Mutations in a nanobody directed at a YcfA family protein

The target was a YcfA family protein from an Anaerolineae bacterium, possibly a single domain of it: MRWKNIKARDLQILIGKLDLKDGKNRSAPHRKYWYYLDGKKHHRITLPNIHGGSGSISTGFLQKIRNQLSVTNPQFIDLINCPLSAKEYEKIIRNK

The starting nanobody, numbered sequentially rather than by an antibody scheme, was: QVQLQESGGGLVQAGSSLRLACAATGSISSLNHIGWYRQAPGKQRGMVAIIARDGDTYYADSVKGRFTISRDNAKNTVYLQMNSLKPEDTATYYCHARYVRYYGDGYDIYDYWGQGTQVTVSS

Backbone model:
Amino acid sequence: MRWKNIKARDLQILIGKLDLKDGKNRSAPHRKYWYYLDGKKHHRITLPNIHGGSGSISTGFLQKIRNQLSVTNPQFIDLINCPLSAKEYEKIIRNK
Amino acid sequence: QVQLQESGGGLVQAGSSLRLACAATGSISSLNHIGWYRQAPGKQRGMVAIIARDGDTYYADSVKGRFTISRDNAKNTVYLQMNSLKPEDTATYYCHARYVRYYGDGYDIYDYWGQGTQVTVSS
């Protein structure tokens, strides 16, 4: 699947939507976050560092993020663009 | 086409409140989401708050509990209530809207930006 016009700042929506918590790895070129389920760390998500001038994200990096989120390509687009809710994402994770 | 115009910015002291408004010229009810981004000098534009078509709201961690986004579809307007303002909130605040048009198994993304309104919080 080709992803059009998805930028690093668009992925900031995921941090707020999924209530992701910073994994405190400050030396890495990317930021690592934890998705929490029932108050416990469930899985990690690696997001691009959005400081500086970069506006684009490689297809390979987008594929990595989608894999870590454990969603299909259409679900990934809907998660970023807000048709797929945080509660719906939780259901996807619980059904794994 | 959607056109967005921000208002309500200003110079205030730390601890103060401001309410930003974003008036749209097109219907906002069909947008995938609409909300607020901010940019301080030398920094990238970052998400502050968004409201999705279904009414769900999402916030950056730095503003949770202090800022509230709301939408009035009848007035075609989105508001950002900013309480307990800090010097770190100083930025140009931009209204942003996104519409996604699907074609079979493809899509196009349409982004709309306002001109920005300045918020300056003095210590």
């Amino acid at each position: 699947m080709r992803w059009k016009n998805i930028k690093a700042r668009d992925l900031q929506i995921l941090i707020g939507k999924l209530d992701l918590k910073d994994g405190k790895n400050r030396s890495a070129p990317h930021r690592k976050y934890w998705y929490y389920l029932d108050g416990k760390k469930h899985h990690r998500i690696t997001l691009p560092n959005i400081h500086g001038g970069s506006g684009s994200i490689s297809t390979g990096f987008l594929q990595k993020i989608r894999n870590q989120l454990s969603v299909t390509n259409p679900q990934f687009i809907d998660l970023i663009n807000c048709p797929l809710s945080a509660k719906e994402y939780e259901k996807i994770i619980r059904n794994k | 086409q959607v056109q967005l115009q921000e208002s309500g910015g200003g110079l205030v002291q730390a601890g103060s409140s401001l309410r930003l408004a974003c008036a749209a010229t097109g219907s906002i009810s069909s947008l995938n989401h609409i909300g607020w981004y901010r940019q301080a000098p030398g920094k990238q534009r970052g998400m502050v708050a968004i409201i999705a078509r279904d009414g769900d709201t999402y916030y950056a961690d730095s503003v949770k509990g202090r800022f509230t986004i709301s939408r009035d579809n009848a007035k075609n307007t989105v508001y950002l209530q900013m309480n307990s303002l800090k010097p770190e909130d100083t930025a140009t605040y931009y209204c942003h809207a996104r519409y996604v048009r699907y074609y079979g198994d493809g899509y196009d993304i349409y982004d709309y930006w306002g001109q920005g309104t300045q918020v300056t919080v003095s210590s």

Every structure described here, and every gain, loss or lack of change in binding, was a computational estimate rather than a measurement.

Candidate 1. The mutations Y102R and I109R were made in CDR3, where Y102 had hydrogen-bonded to the target's D78 and I109 had only grazed its K4, N5 and N81. Predicted binding moved upward, and this became the parent sequence. R102 formed a salt bridge with D78, while R109 formed one with the target's D10 and hydrogen-bonded to the backbone of N5. Pairing positive side chains with these aspartates may have helped, although neither mutation could be credited separately.

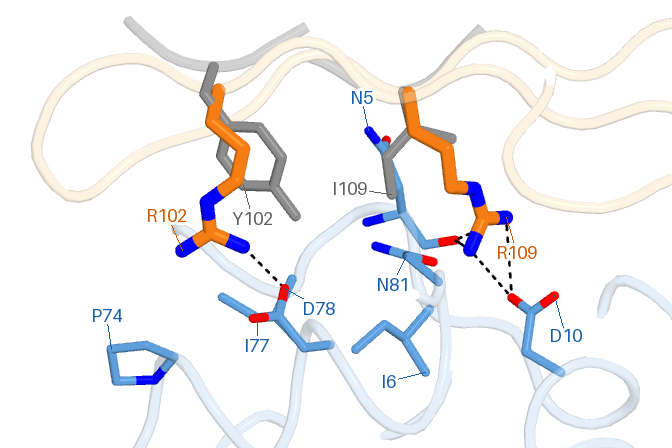
Y102R and I109R near target residues N5, D10 and D78, with old side chains in gray, new ones in orange and the target's residues in blue. In every panel, a dashed line is a polar contact in that particular model; the text goes by what most predictions agree on, which may be fewer bonds.

Candidate 2. R98Q and Y107Q replaced two CDR3 residues, an arginine paired with the target's D10 and a tyrosine resting against its I77. Given both, the nanobody was expected to bind far worse, and the parent sequence was retained. Each glutamine made only glancing contact. Glutamine offers neither a charge nor an aromatic face, so either loss could have been responsible.

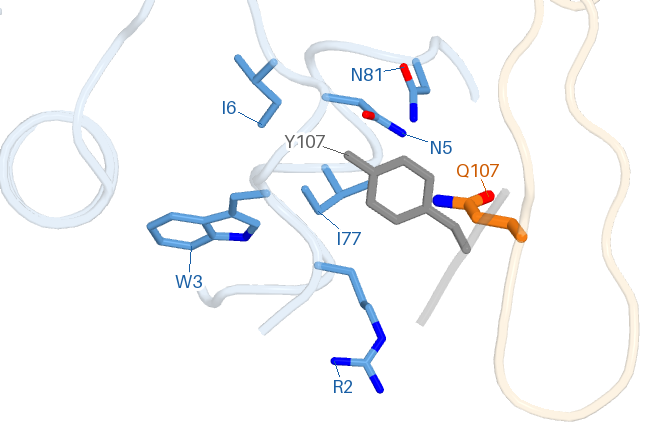
Y107Q beside target residues I6, I77 and N81.

Candidate 3. L31F enlarged a CDR1 residue that had no lasting contact with the target. The modelled binder was neither appreciably tighter nor looser than the parent sequence, which stayed in place. F31 also made no consistent contact, which probably explained the indifference.

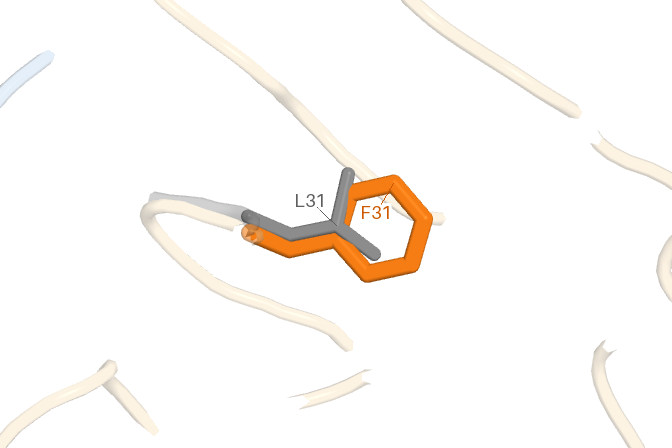
L31F, with no target residue near enough to be drawn.

Candidate 4. H33L in CDR1 was combined with R102Y. H33 had lain against the target's I13, N81 and C82, and R102 had paired with its D78. For predicted binding the pair was inconsequential, and it was not adopted. L33 kept only the C82 contact, while Y102 hydrogen-bonded to D78 and touched the target's P83. Either both replacements were adequate or their effects offset each other.

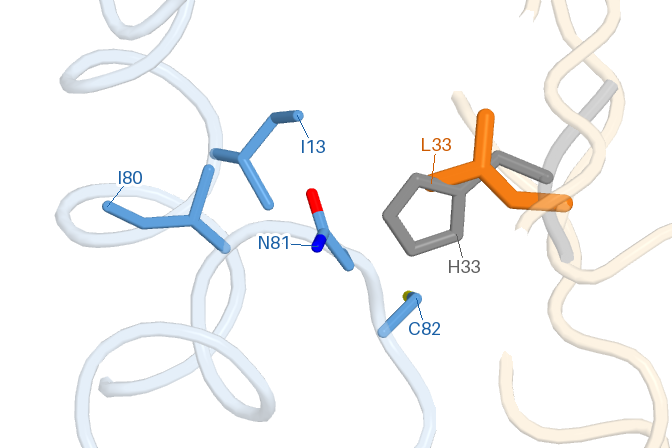
H33L beside target residues I13, N81 and C82.

Candidate 5. V100I added a carbon to a CDR3 side chain that sat against the target's N81. The computed effect was unfavorable, so valine was kept. I100 still touched N81, while the binder's framework residue Q44 lost contact with the target's G52. Extra bulk may have shifted the fit, though the contacts gave no clear explanation.

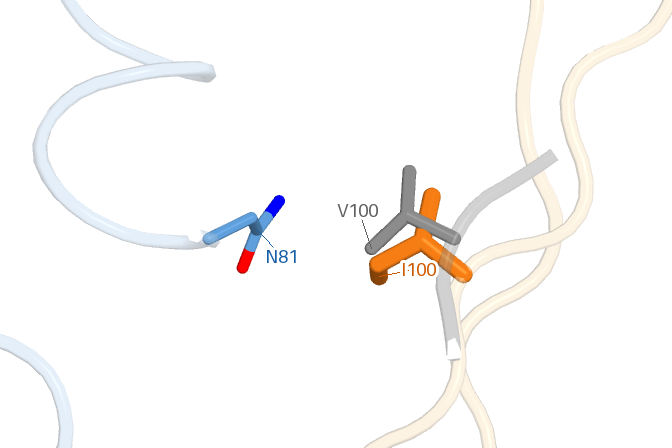
V100I beside the target's N81.

Candidate 6. L31F and H33K were introduced together in CDR1. L31 had stayed clear of the target, whereas H33 had touched its I13, N81 and C82. Predicted binding improved, and this became the parent sequence. K33 kept the C82 contact and hydrogen-bonded to the backbone of the target's I80. The binder's M47 and Y58 also came to rest on I13, and its A52 on C82. Since F31 remained out of contact and had been neutral alone, lysine was the likelier cause, its flexible chain perhaps delivering an amino group to a backbone carbonyl near the end of a helix.

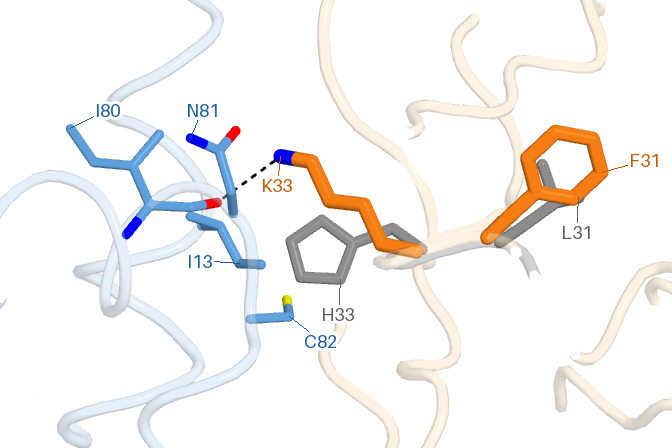
H33K and L31F, shown with target residues I13, I80, N81 and C82.

Candidate 7. A52F in CDR2 was paired with R98G. A52 had touched the target's C82, and R98 had made a salt bridge with its D10 and a hydrogen bond to its N81. Predicted binding went sharply downward, and the parent sequence stood. No reliable bound arrangement emerged. The ring may have crowded C82, or removal of the arginine side chain may have released an anchor.

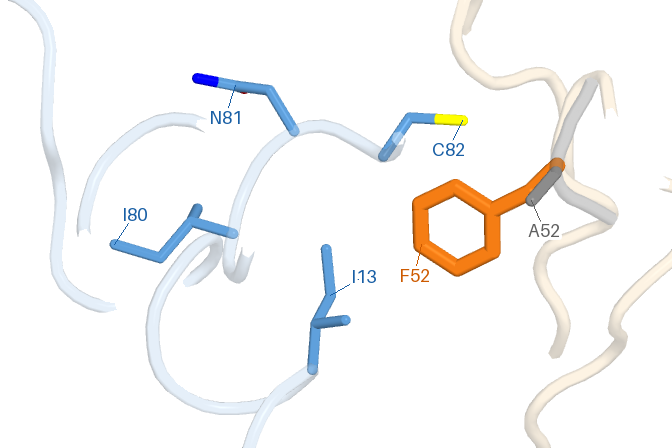
A52F with target residues I13, I80, N81 and C82.

Candidate 8. K33Y and R102Y replaced the lysine bonded to the target's I80 backbone and the arginine that touched its P74 and paired with its D78. With these tyrosines the nanobody was expected to bind much worse, and neither was kept. Y102 hydrogen-bonded to D78. Y33 made extensive contacts, including hydrogen bonds to the target's K17 and the backbone of L79 and C82, but the binder's M47 and Y58 left I13 and its A52 left C82. The ring may have gained its own contacts at its neighbors' expense, although its effect was not isolated.

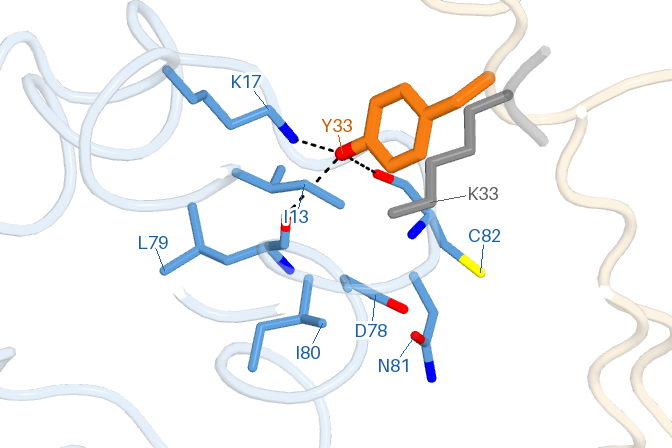
K33Y among target residues I13, K17, L79, I80 and C82.

Candidate 9. I50L altered the binder's CDR2 isoleucine, which lay against the target's I13. The result was modelled as a far looser binder than the parent sequence and was discarded. The complex could not be placed with confidence. Leucine matches isoleucine in size and hydrophobicity but branches farther from the backbone, so this position appeared to depend on exact shape.

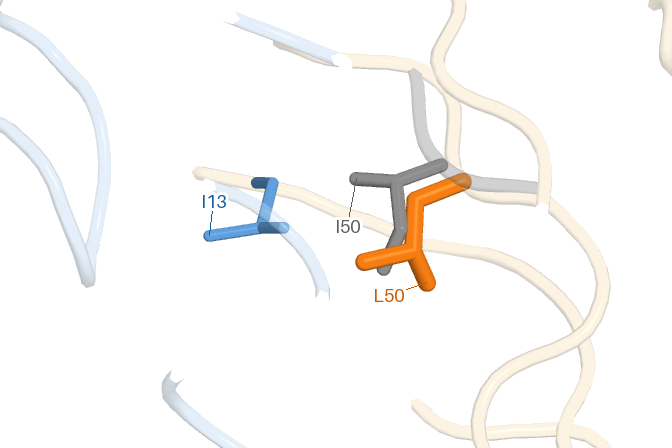
The binder's I50L beside the target's I13.

Candidate 10. D56P in CDR2 accompanied V100R. D56 had scarcely reached the target's S85, while V100 had rested on its N81. For predicted binding the combination was very harmful, and the parent sequence remained. No dependable complex was obtained. Proline may have distorted its loop, or arginine may have been too large for a site where even isoleucine had been unfavorable.

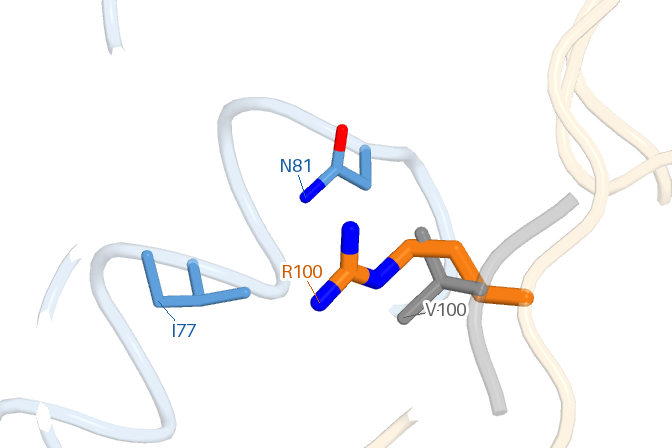
V100R, overlaid on the parent sequence's pose, near target residues I77 and N81.

Candidate 11. N32R in CDR1 was joined by R102N. N32 had brushed the target's N81, C82 and P83, and R102 had engaged its P74 and D78. The computed effect was strongly unfavorable, and both were dropped. With no trustworthy docking, the cause stayed uncertain. R32 may have crowded the interface, and asparagine may have been too short to reach D78 as arginine and tyrosine had.

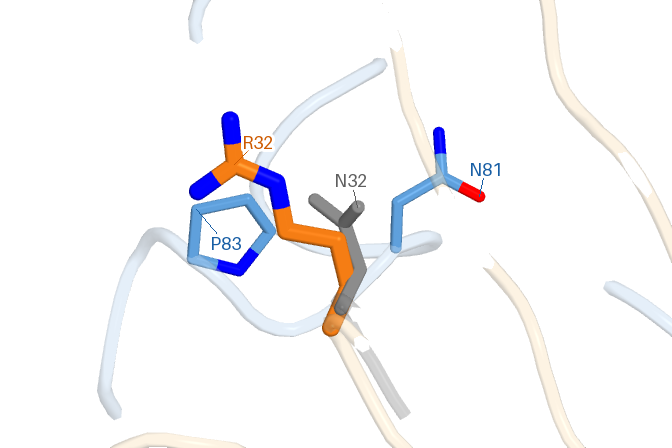
N32R near target residues N81 and P83.

Candidate 12. K33H and R109I restored two starting residues. K33 had contacted the target's I80 backbone and C82, while R109 had bonded to its K4 and N5 backbone and paired with D10. Predicted binding worsened greatly, leaving the parent sequence unchanged. H33 touched N81 and C82 without the I80 hydrogen bond, and I109 hardly met the target. This was consistent with an advantage for lysine at 33, though a cost from isoleucine could not be excluded.

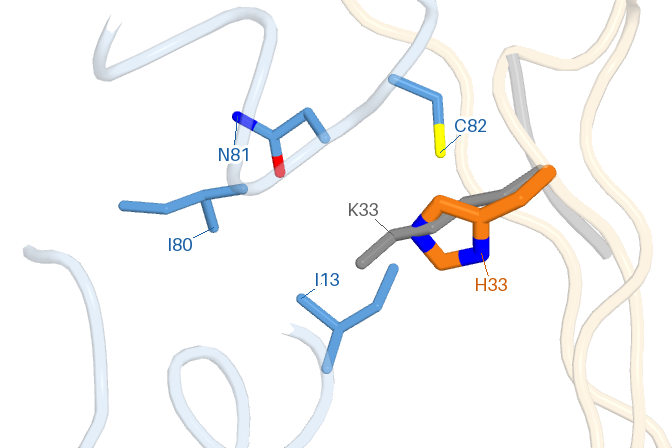
K33H beside target residues I80, N81 and C82.

Candidate 13. K33W and R98H replaced the lysine at the target's I80 and C82 and the arginine at its D10 and N81. The predicted direction was steeply downward, and the candidate was set aside. It yielded no convincing bound structure. Tryptophan is bulky and histidine is short and mostly uncharged, so either might have failed to reproduce the original polar contacts.

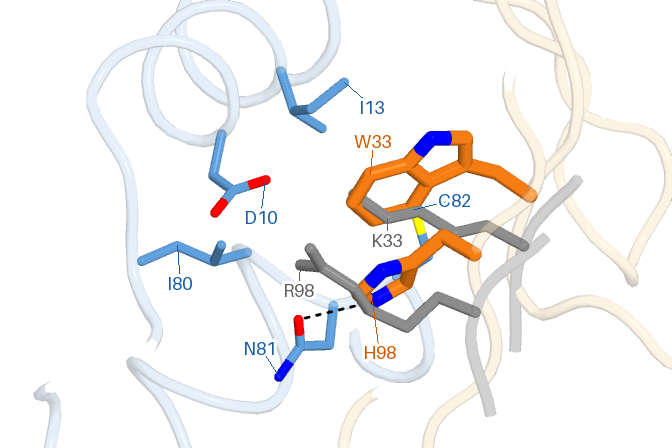
K33W and R98H with target residues D10, I80, N81 and C82.

Candidate 14. R102Y and G106D were made in CDR3, where R102 had engaged the target's P74 and D78 and G106 had only skimmed its M1. The nanobody was expected to bind about as before, so the parent sequence continued. Y102 hydrogen-bonded to D78 and touched M1, and D106 formed a salt bridge with the target's K4. One ion pair may have compensated for another, or both may have mattered little.

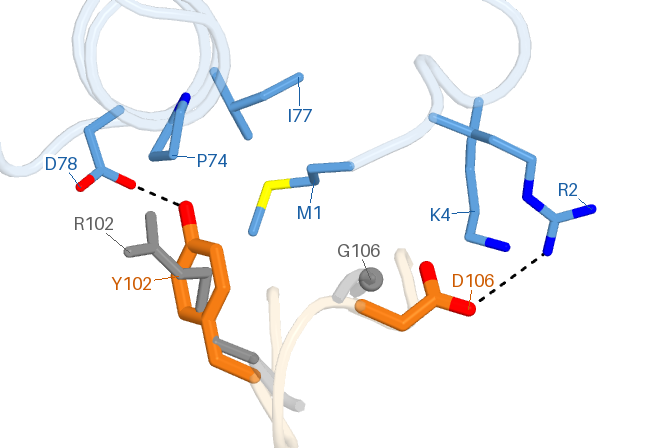
R102Y and G106D near target residues M1, K4, P74 and D78.

Candidate 15. K33G was combined with Y59L in CDR2. K33 had held the target's I80 backbone and C82, while Y59 had been marginally in touch with its G16. The modelled binder was much looser than the parent sequence, which was kept. L59 remained peripheral, G33 scarcely reached C82, and the binder's A52 lost its C82 contact too. These changes pointed toward the missing lysine, without clearing Y59L.

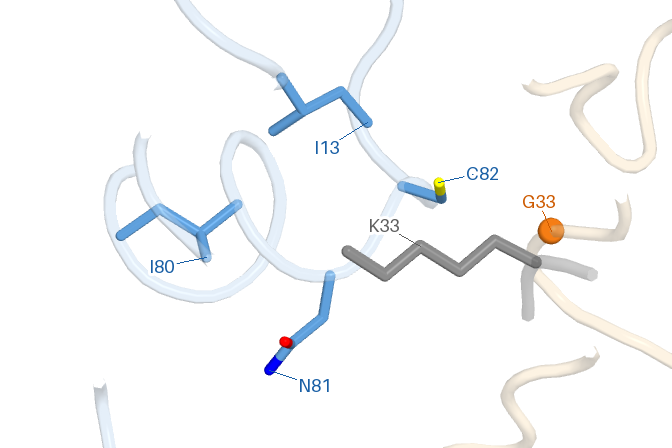
K33G near target residues I80, N81 and C82.

Candidate 16. Y107W enlarged the CDR3 aromatic residue that had lain against the target's K4 and I77 and hydrogen-bonded with K4. For predicted binding it was of little consequence, and tyrosine was retained. W107 gave up the K4 contacts but rested on the target's I6 and I77. The broader ring probably made up in nonpolar contact what it lost in hydrogen bonding.

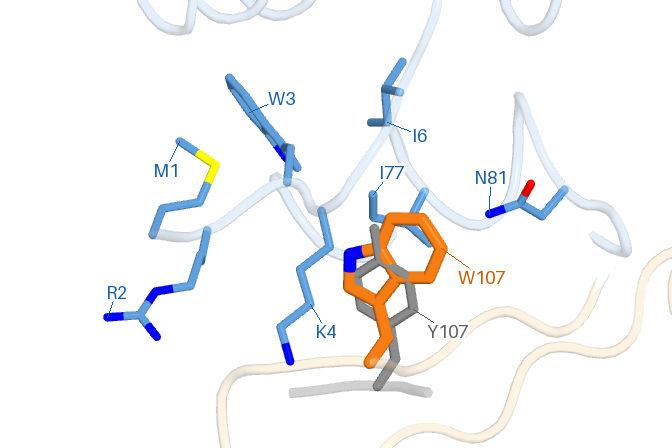
Y107W among target residues K4, I6 and I77.

Candidate 17. A52L lengthened the small CDR2 side chain that touched the target's C82. The computed effect was severely unfavorable, and alanine stayed. No credible binding geometry was found. Because this mutation was made alone, it suggested that there was little spare room beside C82, in keeping with the earlier candidate carrying phenylalanine here.

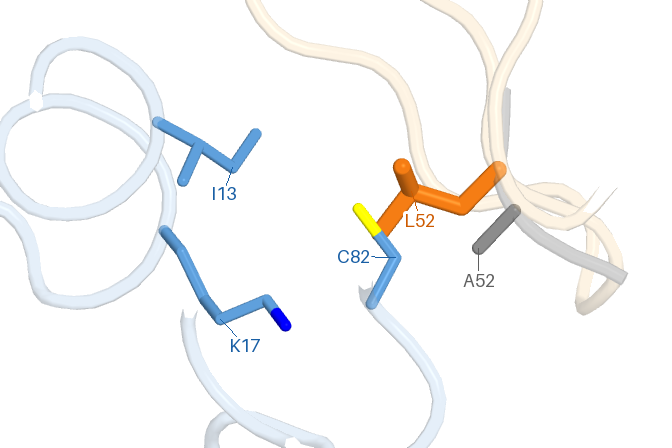
A52L with target residues I13, K17 and C82.

Candidate 18. R109N replaced the CDR3 arginine that had paired with the target's D10, touched its N5 and bonded to the backbone of K4 and N5. Predicted binding improved, and this became the parent sequence. N109 only brushed the target's K4 and N81, and the sole new contact elsewhere was between the binder's K43 and the target's H51. The contacts did not explain the gain, but the arginine's salt bridge was evidently dispensable in the model.

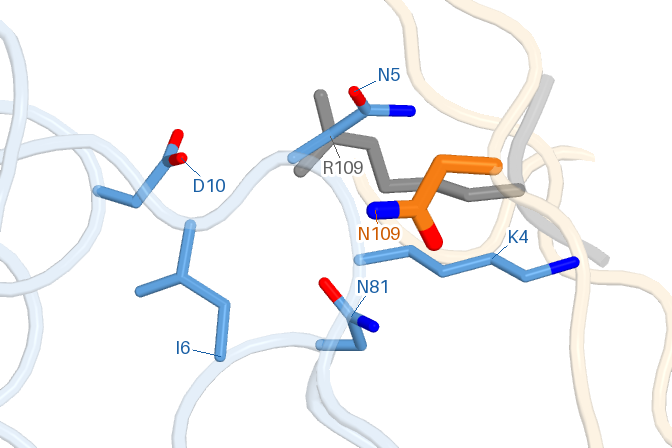
R109N near target residues K4, N5, D10 and N81.

Candidate 19. K33G, this time alone, removed the side chain that bonded to the target's I80 backbone and touched its C82. Predicted binding fell steeply, and lysine was retained. G33 had no persistent contact, and the binder's Y37, K43 and Y107 lost touch with the target's R9, H51 and M1, respectively. Such scattered losses suggested that K33 helped seat the whole nanobody.

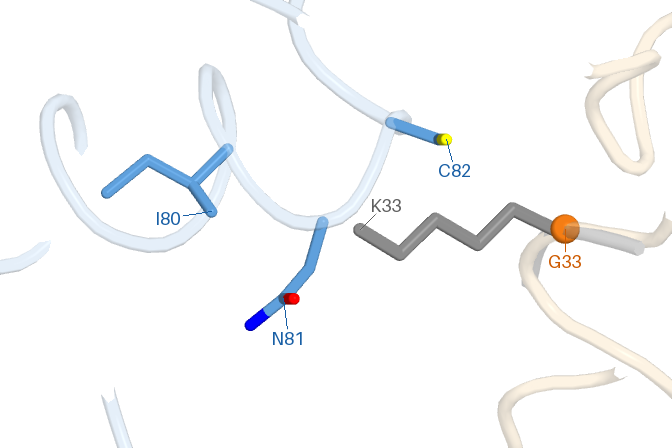
K33G, shown with target residues I80, N81 and C82.

The best design was candidate 18, which differed from the start by L31F, H33K, Y102R and I109N. It had a confidently modelled interface and was predicted to bind far better than the starting nanobody. Its sequence was: QVQLQESGGGLVQAGSSLRLACAATGSISSFNKIGWYRQAPGKQRGMVAIIARDGDTYYADSVKGRFTISRDNAKNTVYLQMNSLKPEDTATYYCHARYVRRYGDGYDNYDYWGQGTQVTVSS

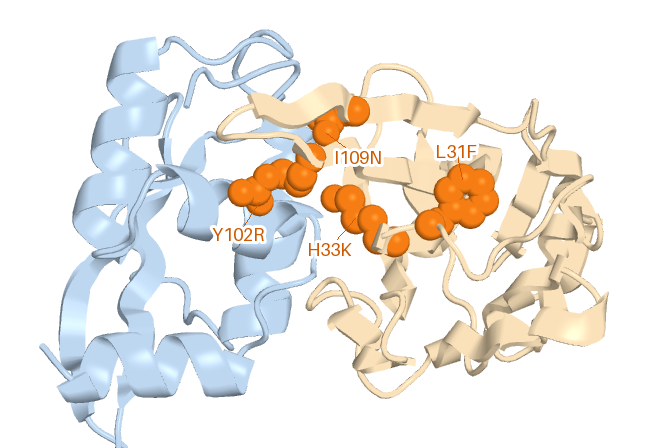
The final complex, with the target in pale blue, the binder in pale orange and the side chains that differ from the start as orange spheres.

The predictions favored a binder that fitted closely around the target's I13 and I80 to C82. This called for lysine at 33 to reach the I80 backbone, isoleucine at 50 against I13, and small side chains at 52 and 100, alanine against C82 and valine against N81. The binder's M47 and Y58 completed the cover over I13, while its K64 and D108 paired with the target's D19 and K4, although these four were never varied.

In CDR3, the predictions favored keeping R98 opposite the target's D10, with the caveat that every replacement came with a second mutation. Position 107 suited tyrosine or tryptophan against the target's I77, and position 102 appeared to accept arginine or tyrosine as a partner for its D78. Asparagine was preferred to arginine at 109, and position 31 seemed to matter little.

The changes to avoid were glycine at 33, leucine at 50 and added bulk at 52 or 100. Large aromatic rings at 33 were also suspect, though tested only in combination. In these models, extra contacts or salt bridges were no assurance of tighter binding.